# Fitting an antibody to zinc D-Ala-D-Ala carboxypeptidase

A surface that mixes charged, aromatic and backbone groups poses a chemical problem: a binder must cover the nonpolar parts while replacing the water it strips from the polar ones. The site considered here, on zinc D-Ala-D-Ala carboxypeptidase, is such a surface, and the binder is an antibody Fv. All structures and binding effects are computed estimates, untested by experiment.

Target sequence: MNTAHFKEKEFACKCCGETKPNSELMAVLQLVRLHFNKPVVITSSYRCQKHNKAVGGASKSKHLEGIAADIQVKDIEPMEVYHLLDSIFPNHYGIGSYKTFTHIDVRPTKARW

Starting Fv: VH: QVQLQQSGAELMKPGASVKISCKATGYTFTDYLMEWVKQRPGHGLEWIGEINLNNGKINYNEKFKGKATFTADTSSNTAYMQLSSLTSEDSAVYYCARFPLFSPDEVYYWGQGTSVTVSS VL: DIKMTQSPSSMYASLGERVTITCKASQDVGHNLSWFQQKPGKSPKTLIYRASNLADGVPSRFSGSGSGQDYSLTISSLEYEDMGIYYCLQTFSKTETFGSGTKLEIK

Structure prediction before any mutation:
């Protein structure tokens, strides 16, 4: 499963290479790419149990389900990416603000942090 | 074992420049920001700025633009801060601290500090 | 810049007392708040990150709470080794700012 700007392998677990592709997540990231017109780096997406524990991920992390991505947009602050996502999807999805990256997951409910 | 080893204490004259080093061991240097913090005696902590060791981007506190200059040498895992045109107000302990680029565990790890004394 | 108003500036407390130190941000900083402890002659040590997460190796008597503009660090039962200076730091904005610090002494 690929889009114009994203390949399935970019969503693979960094430790084992397994992937759980999700078309809704890829479509959301495609919107981010088109809005900023800047490279979007997926620093983490699917995490297997071992890798999730190794990086300090929560035990019920949406990264384990393959529906989450941590992203960096070239020359764009993580908080600006957070605000874009929150403005487009004000009533659903998980969106997290970190100092160096933005978390997005396609859960059907709203979560912000 | 993670360690940030800073260079030793400096006694400087007004108008001089000093370069403080911060050598990292025990982790992947380029997966982190390097932060710099000033602490004057009897004063609190003051953020000077940071360098992204992955891509080289630098953010300075506006107060320290022109005073502080950050560089890094990835081959030796060492970050540097140069302070120029020293005055007595630059007398302080200076810390480096690392911050992760790719982890939700947003924990600072601090160097031991470098004392800079600017004498009259 | 975001101003961090830390209270109190200093305090005395007895062993075993519950101690609370507060930081108020001039604007919403969300979870972008950390607490540090600095013992005399030592570098700062991270106690709490993301407002409420206890850093590894920090005793469970420490806790952080708050959101938006109002944050607290609590020591549930003060121990002698807890003497030192405590700082909050916001990392929401590009220019990060510390609180002015709280000196904690045992009477």
């Amino acid at each position: 499963m690929n889009t114009a700007h994203f390949k399935e392998k970019e969503f693979a677990c960094k430790c084992c290479g397994e992937t759980k592709p999700n078309s809704e997540l890829m479509a959301v990231l495609q919107l981010v790419r088109l809005h900023f017109n800047k490279p979007v780096v997926i620093t983490s997406s699917y995490r297997c149990q071992k890798h999730n524990k190794a990086v300090g991920g929560a035990s019920k992390s949406k990264h384990l389900e393959g529906i989450a991505a941590d992203i960096q947009v070239k020359d764009i602050e993580p908080m600006e990416v957070y605000h874009l996502l929150d403005s487009i999807f004000p009533n659903h999805y998980g969106i997290g603000s970190y100092k160096t990256f933005t978390h997005i997951d396609v859960r059907p409910t709203k979560a912000r942090w | 074992q993670v360690q940030l080893q800073q260079s030793g204490a400096e006694l400087m004259k007004p108008g001089a420049s000093v370069k403080i080093s911060c050598k990292a061991t025990g982790y992947t240097f380029t997966d982190y920001l390097m932060e710099w913090v000033k602490q004057r005696p009897g004063h609190g902590l003051e953020w000077i700025g940071e360098i992204n060791l992955n891509n080289g981007k630098i953010n300075y506190n506006e107060k320290f633009k022109g005073k502080a200059t950050f560089t890094a040498d990835t081959s030796s895992n060492t970050a540097y801060m140069q302070l120029s045109s020293l005055t007595s107000e630059d007398s302080a302990v200076y810390y480096c601290a690392r911050f992760p680029l790719f982890s939700p565990d947003e924990v600072y790890y601090w160097g031991q500090g470098t004392s800079v004394t600017v004498s009259s | 810049d975001i101003k961090m108003t830390q209270s109190p500036s200093s305090m005395y407390a007895s062993l075993g007392e519950r101690v609370t130190i507060t930081c108020k941000a001039s604007q919403d900083v969300g979870h972008n708040l950390s607490w540090f402890q600095q013992k005399p002659g030592k570098s700062p040590k991270t106690l709490i990150y993301r407002a409420s997460n206890l850093a590894d190796g920090v005793p469970s008597r420490f806790s952080g709470s708050g959101s938006g503009q109002d944050y607290s660090l609590t020591i549930s039962s003060l121990e002698y080794e807890d003497m030192g200076i405590y700082y909050c730091l916001q990392t929401f904005s590009k220019t990060e700012t510390f609180g002015s610090g709280t000196k904690l002494e045992i009477k």

Antibody residues are marked HC (heavy chain) or LC (light chain) and numbered sequentially along each chain; unmarked residues belong to the target. Initially, HC Glu35, HC Glu50 and LC Glu96 form salt bridges with Lys99, while CDR-H3 lies along the loop from Tyr98 to Phe101. Each candidate is built from, and compared with, the best design so far, called the reference.

## LC R50Y and LC F92Y

For LC R50Y with LC F92Y, the prediction is impaired binding. LC Tyr50 keeps the arginine's hydrogen bond to the Ser97 backbone and its contact with Tyr98, and also reaches Trp113. LC Tyr92 rests on Met79 as before. Elsewhere, the HC Lys57 salt bridge to Glu77 and the HC Phe102 contact with Gln72 disappear, perhaps outweighing the local gains. Neither mutation is kept.

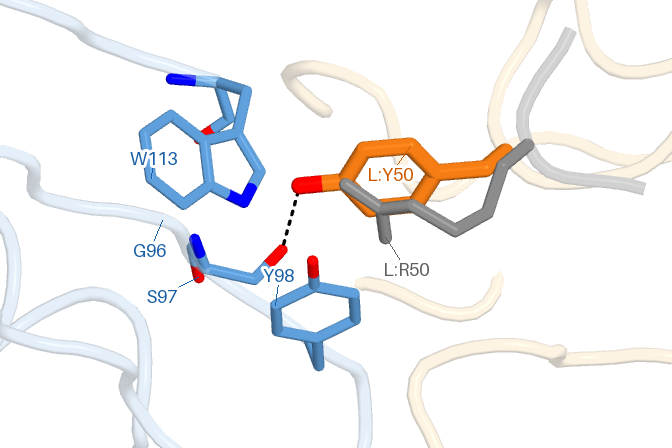
LC R50Y beside Ser97, Tyr98 and Trp113, with the old side chain gray, the new one orange and target residues blue. Each close-up shows one of several predicted models, with close polar atoms joined by dashes; only those that persist from model to model count as bonds in the text.

## HC E50P

HC E50P has essentially no effect on predicted binding. Proline gives up the salt bridge to Lys99, and HC Phe102 leaves Gln72. The remaining carboxylates may suffice to satisfy the lysine. The reference stands.

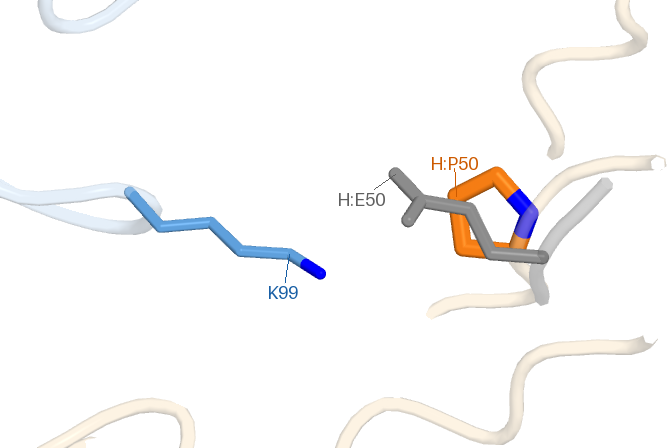
HC E50P beside Lys99.

## HC F99S and LC H31F

HC F99S and LC H31F, when placed in the reference, shift modelled binding unfavorably. HC Phe99 lies against Lys99 and Thr100, whereas serine only grazes Lys99, and HC Glu106 loses contact with Tyr98. LC Phe31 meets Trp113 as histidine does. Removing the HC ring is the likelier cost, though the pairing prevents proof. Both are discarded.

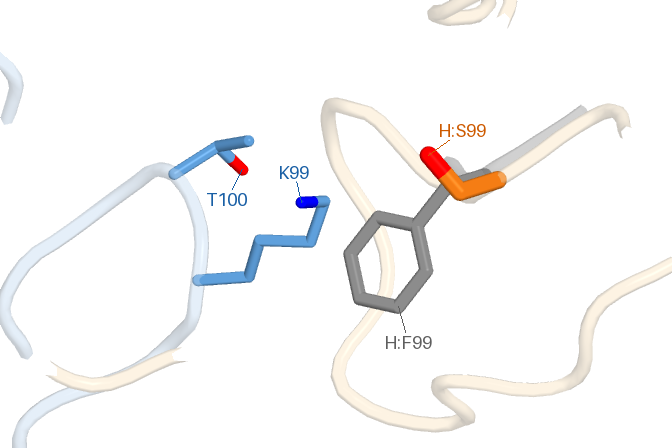
HC F99S beside Lys99 and Thr100.

## HC D105N and LC R50Y

Once HC D105N and LC R50Y are in the sequence, affinity is expected to be about unchanged. HC residue 105 stays at the fringe, near Val55. LC Tyr50 again reaches Trp113, and again the HC contacts with Glu77 and Gln72 vanish, suggesting that this tyrosine trades some interactions for others. The starting design remains the reference.

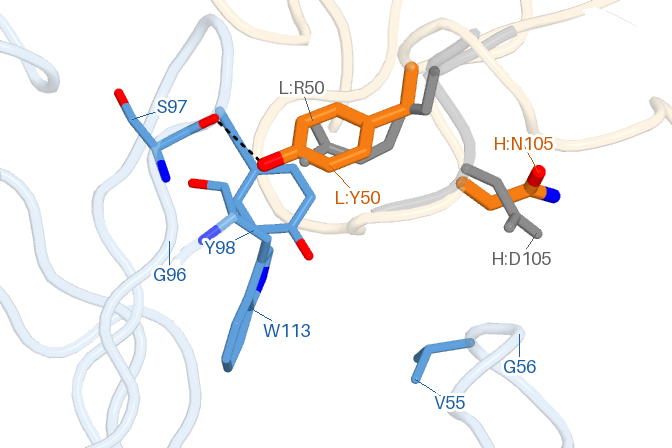
LC R50Y and HC D105N with Val55, Ser97, Tyr98 and Trp113.

## LC G30L

Consider LC G30L: relative to the reference, predicted affinity is raised. Glycine makes no lasting contact from this CDR-L1 position, but leucine reaches Tyr82, plausibly burying nonpolar surface against the ring. LC Asn32 gains a hydrogen bond to Ser97 and LC Glu96 settles against Lys99, although LC His31 draws away from Trp113. This candidate becomes the reference.

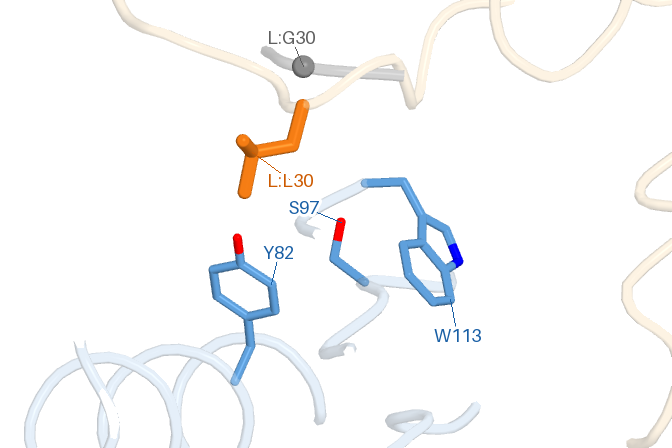
LC G30L beside Tyr82, Ser97 and Trp113.

## HC E106Y

With HC E106Y, the antibody is predicted to bind more loosely. Tyrosine preserves the glutamate's contacts with Tyr98 and the Lys99 backbone, adds packing against Lys99 and Phe101, and hydrogen bonds to the Thr100 backbone. LC Glu96 loses its packing against Lys99, but the contacts overall do not explain the decline. The glutamate stays.

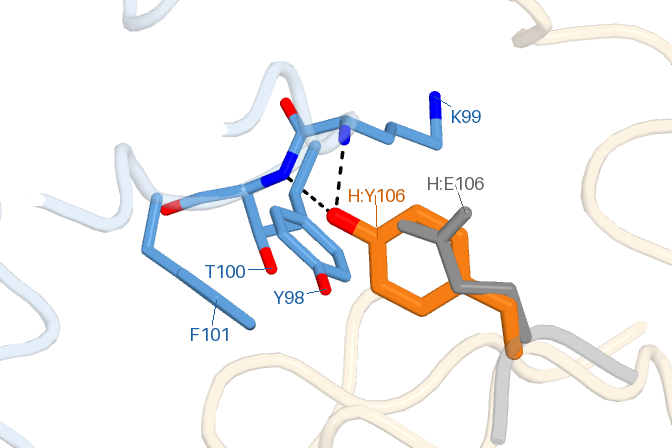
HC E106Y beside Tyr98, Lys99, Thr100 and Phe101.

## LC L30R and LC E96M

For LC L30R with LC E96M, the computed result is impaired binding. LC Arg30 still lies against Tyr82 and adds hydrogen bonds to it and to the Trp113 backbone. LC Met96 touches Lys99 but cannot form the glutamate's salt bridge. LC Asn32 also releases Ser97, and LC Thr91 leaves Lys99. The lost charge pair is a plausible cause, though not an isolated one. Both mutations are dropped.

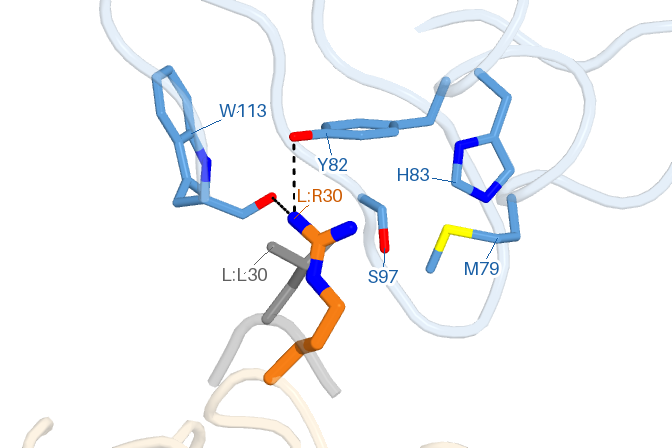
LC L30R beside Tyr82, Ser97 and Trp113.

## LC H31F and LC E96D

Together, LC H31F and LC E96D improve predicted binding. In this reference LC His31 only brushes Trp113, and phenylalanine restores close contact between the rings. LC Asp96 keeps the Lys99 salt bridge with a shorter side chain. Ser97 gains a backbone hydrogen bond with LC Asn32 and contact with LC Phe92, suggesting a better-seated light chain. Either mutation may be responsible, and both enter the reference.

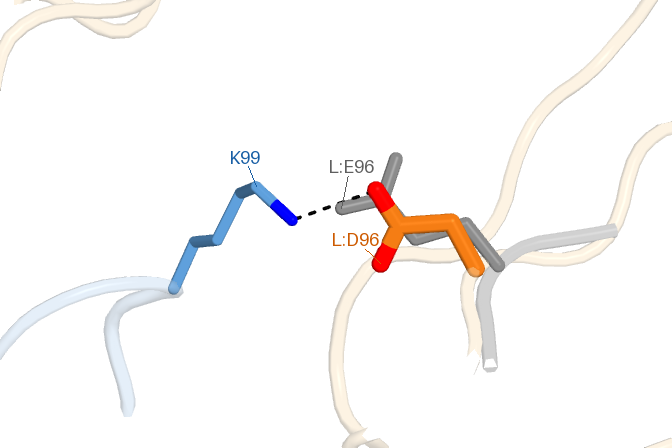
LC E96D beside Lys99.

## HC D105T and HC V107I

Placed in the reference, HC D105T and HC V107I shift computed binding favorably. Neither original residue has a persistent target contact. HC Thr105 just skims Val55, HC Ile107 remains off the interface, and HC Glu106 loses contact with Tyr98. The contacts offer no explanation, although a change in CDR-H3 shape or charge is possible. Both mutations are carried forward.

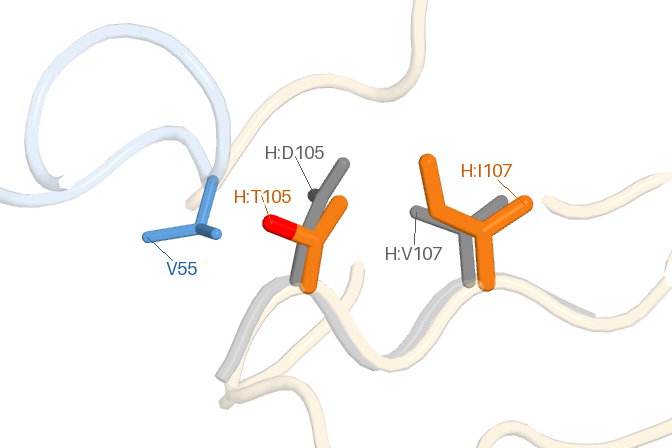
HC D105T and HC V107I with Val55.

## HC E50W and LC F92Y

With HC E50W and LC F92Y installed, expected affinity is much the same. HC Trp50 forfeits the Lys99 salt bridge, while HC Tyr108 gains a hydrogen bond to that lysine. LC Tyr92 retains the contacts with Met79 and Ser97 and adds a hydrogen bond to His83, but LC Asn32 loses one to Ser97. Gains and losses may cancel, and the reference stands.

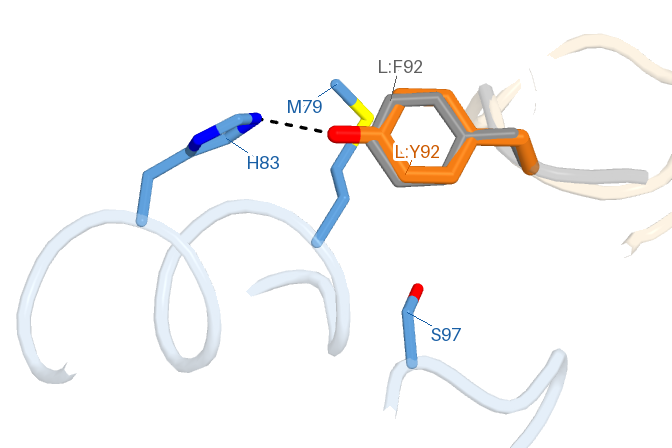
LC F92Y beside Met79, His83 and Ser97.

## HC S103G

Consider HC S103G: modelled affinity is neither appreciably raised nor lowered. Serine makes only glancing contact with Val55 and Phe101, so there is probably little to lose. Tyr98 exchanges contact with HC Pro104 for contact with HC Glu106. Serine is retained.

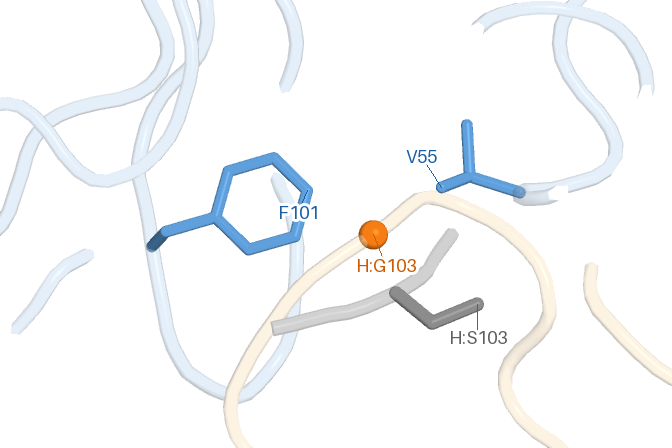
HC S103G beside Val55 and Phe101.

## HC S103G and HC I107V

With HC S103G and HC I107V, the antibody is predicted to bind much like the reference. The contacts change as they do with glycine alone, and neither side chain at HC 107 engages the target. Since restoring valine costs little here, HC D105T seems the likelier source of the earlier paired gain. The reference is unchanged.

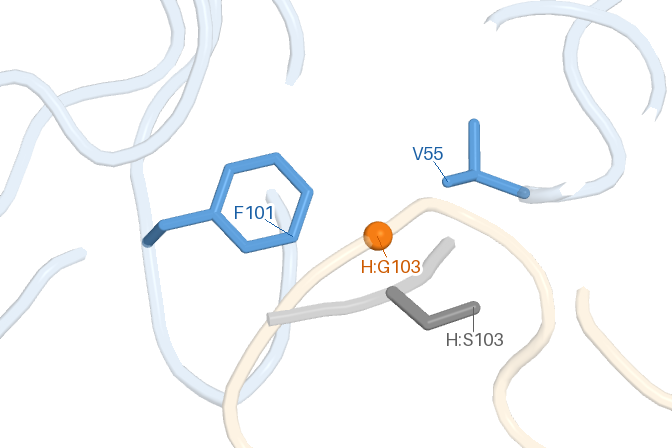
HC S103G in the paired candidate, with Val55 and Phe101.

## LC F92H and LC D96Y

For LC F92H with LC D96Y, the prediction is severely impaired binding. The complex cannot be modelled reliably, so only the old contacts inform us. A more polar ring replaces the phenylalanine against Met79 and Ser97, and a bulky neutral ring replaces the carboxylate paired with Lys99. Either could be damaging, and neither is kept.

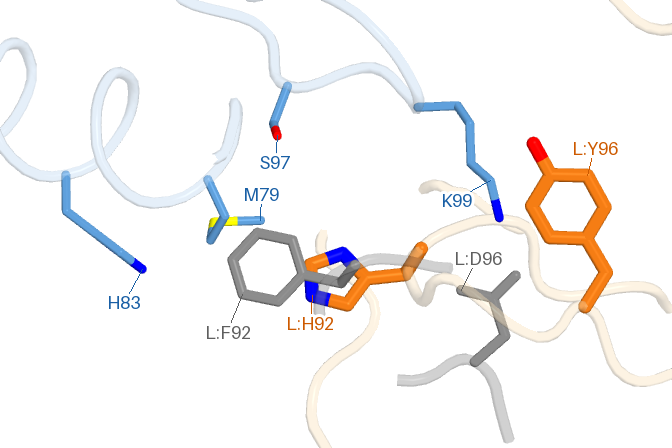
LC F92H and LC D96Y with Met79, His83, Ser97 and Lys99.

## HC L101R

HC L101R greatly weakens predicted binding. Leucine presses against Thr100 while its backbone hydrogen bonds to Gln72 and Thr100. The arginine candidate has no dependable bound structure, but a long, charged side chain may be incompatible with that close approach. Leucine stays.

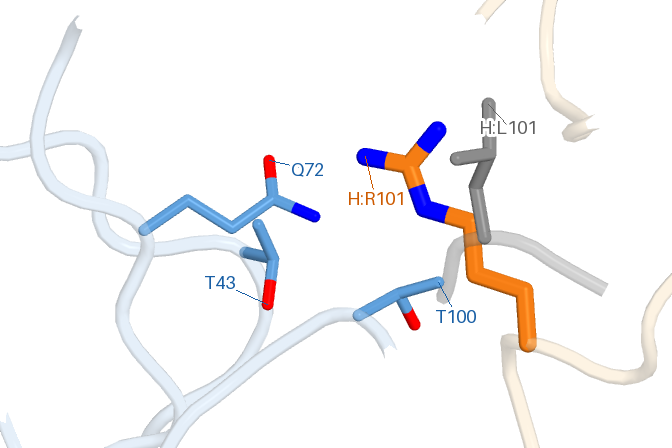
HC L101R laid onto the earlier design's pose, with Thr43, Gln72 and Thr100.

## HC L33P and HC S103V

HC L33P and HC S103V, added to the reference, shift computed binding sharply for the worse. HC Leu33 covers Lys99 and Thr100, whereas HC Ser103 is peripheral. The new contacts are unknown because the antibody's placement is uncertain. Proline may remove packing and distort the backbone, or branched valine may crowd a position that accepts serine and glycine. Both are rejected.

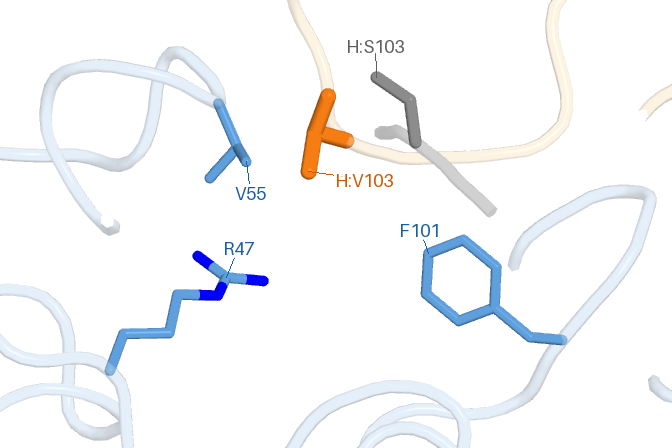
HC S103V laid onto the earlier design's pose, with Arg47, Val55 and Phe101.

## The resulting design

The best design combines LC G30L, LC H31F, LC E96D, HC D105T and HC V107I. It is predicted to bind far better than the starting Fv, with a confidently modelled interface.

Final Fv: VH: QVQLQQSGAELMKPGASVKISCKATGYTFTDYLMEWVKQRPGHGLEWIGEINLNNGKINYNEKFKGKATFTADTSSNTAYMQLSSLTSEDSAVYYCARFPLFSPTEIYYWGQGTSVTVSS VL: DIKMTQSPSSMYASLGERVTITCKASQDVLFNLSWFQQKPGKSPKTLIYRASNLADGVPSRFSGSGSGQDYSLTISSLEYEDMGIYYCLQTFSKTDTFGSGTKLEIK

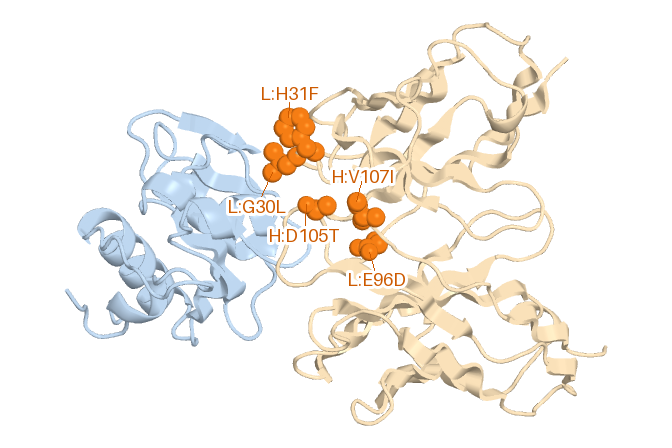
The final complex, with the target pale blue, the antibody pale orange and side chains that differ from the start as orange spheres.

## What this target wants from a binder

The predictions favor surrounding Lys99 with carboxylates at HC 35 and LC 96, while nonpolar HC Leu33, HC Phe99 and HC Leu101 cover the Lys99–Thr100 segment and CDR-H3 supplies backbone hydrogen bonds. On the light chain, they favor leucine at LC 30 against Tyr82, the only gain traced to a single mutation. The best design also sets LC Phe31 against Trp113 and LC Phe92 against Met79, and has threonine at HC 105.

HC 50 tolerates losing its charge, and HC 103 accepts glycine. The predictions argue against arginine at HC 101 and tyrosine at HC 106. Less certainly, because the mutations are paired, they discourage neutralizing LC 96, shrinking HC 99 or placing proline at HC 33. Additional contacts alone do not ensure better predicted binding; the favored designs extend the interface while keeping the charge pairing and nonpolar cover around Lys99 and Thr100.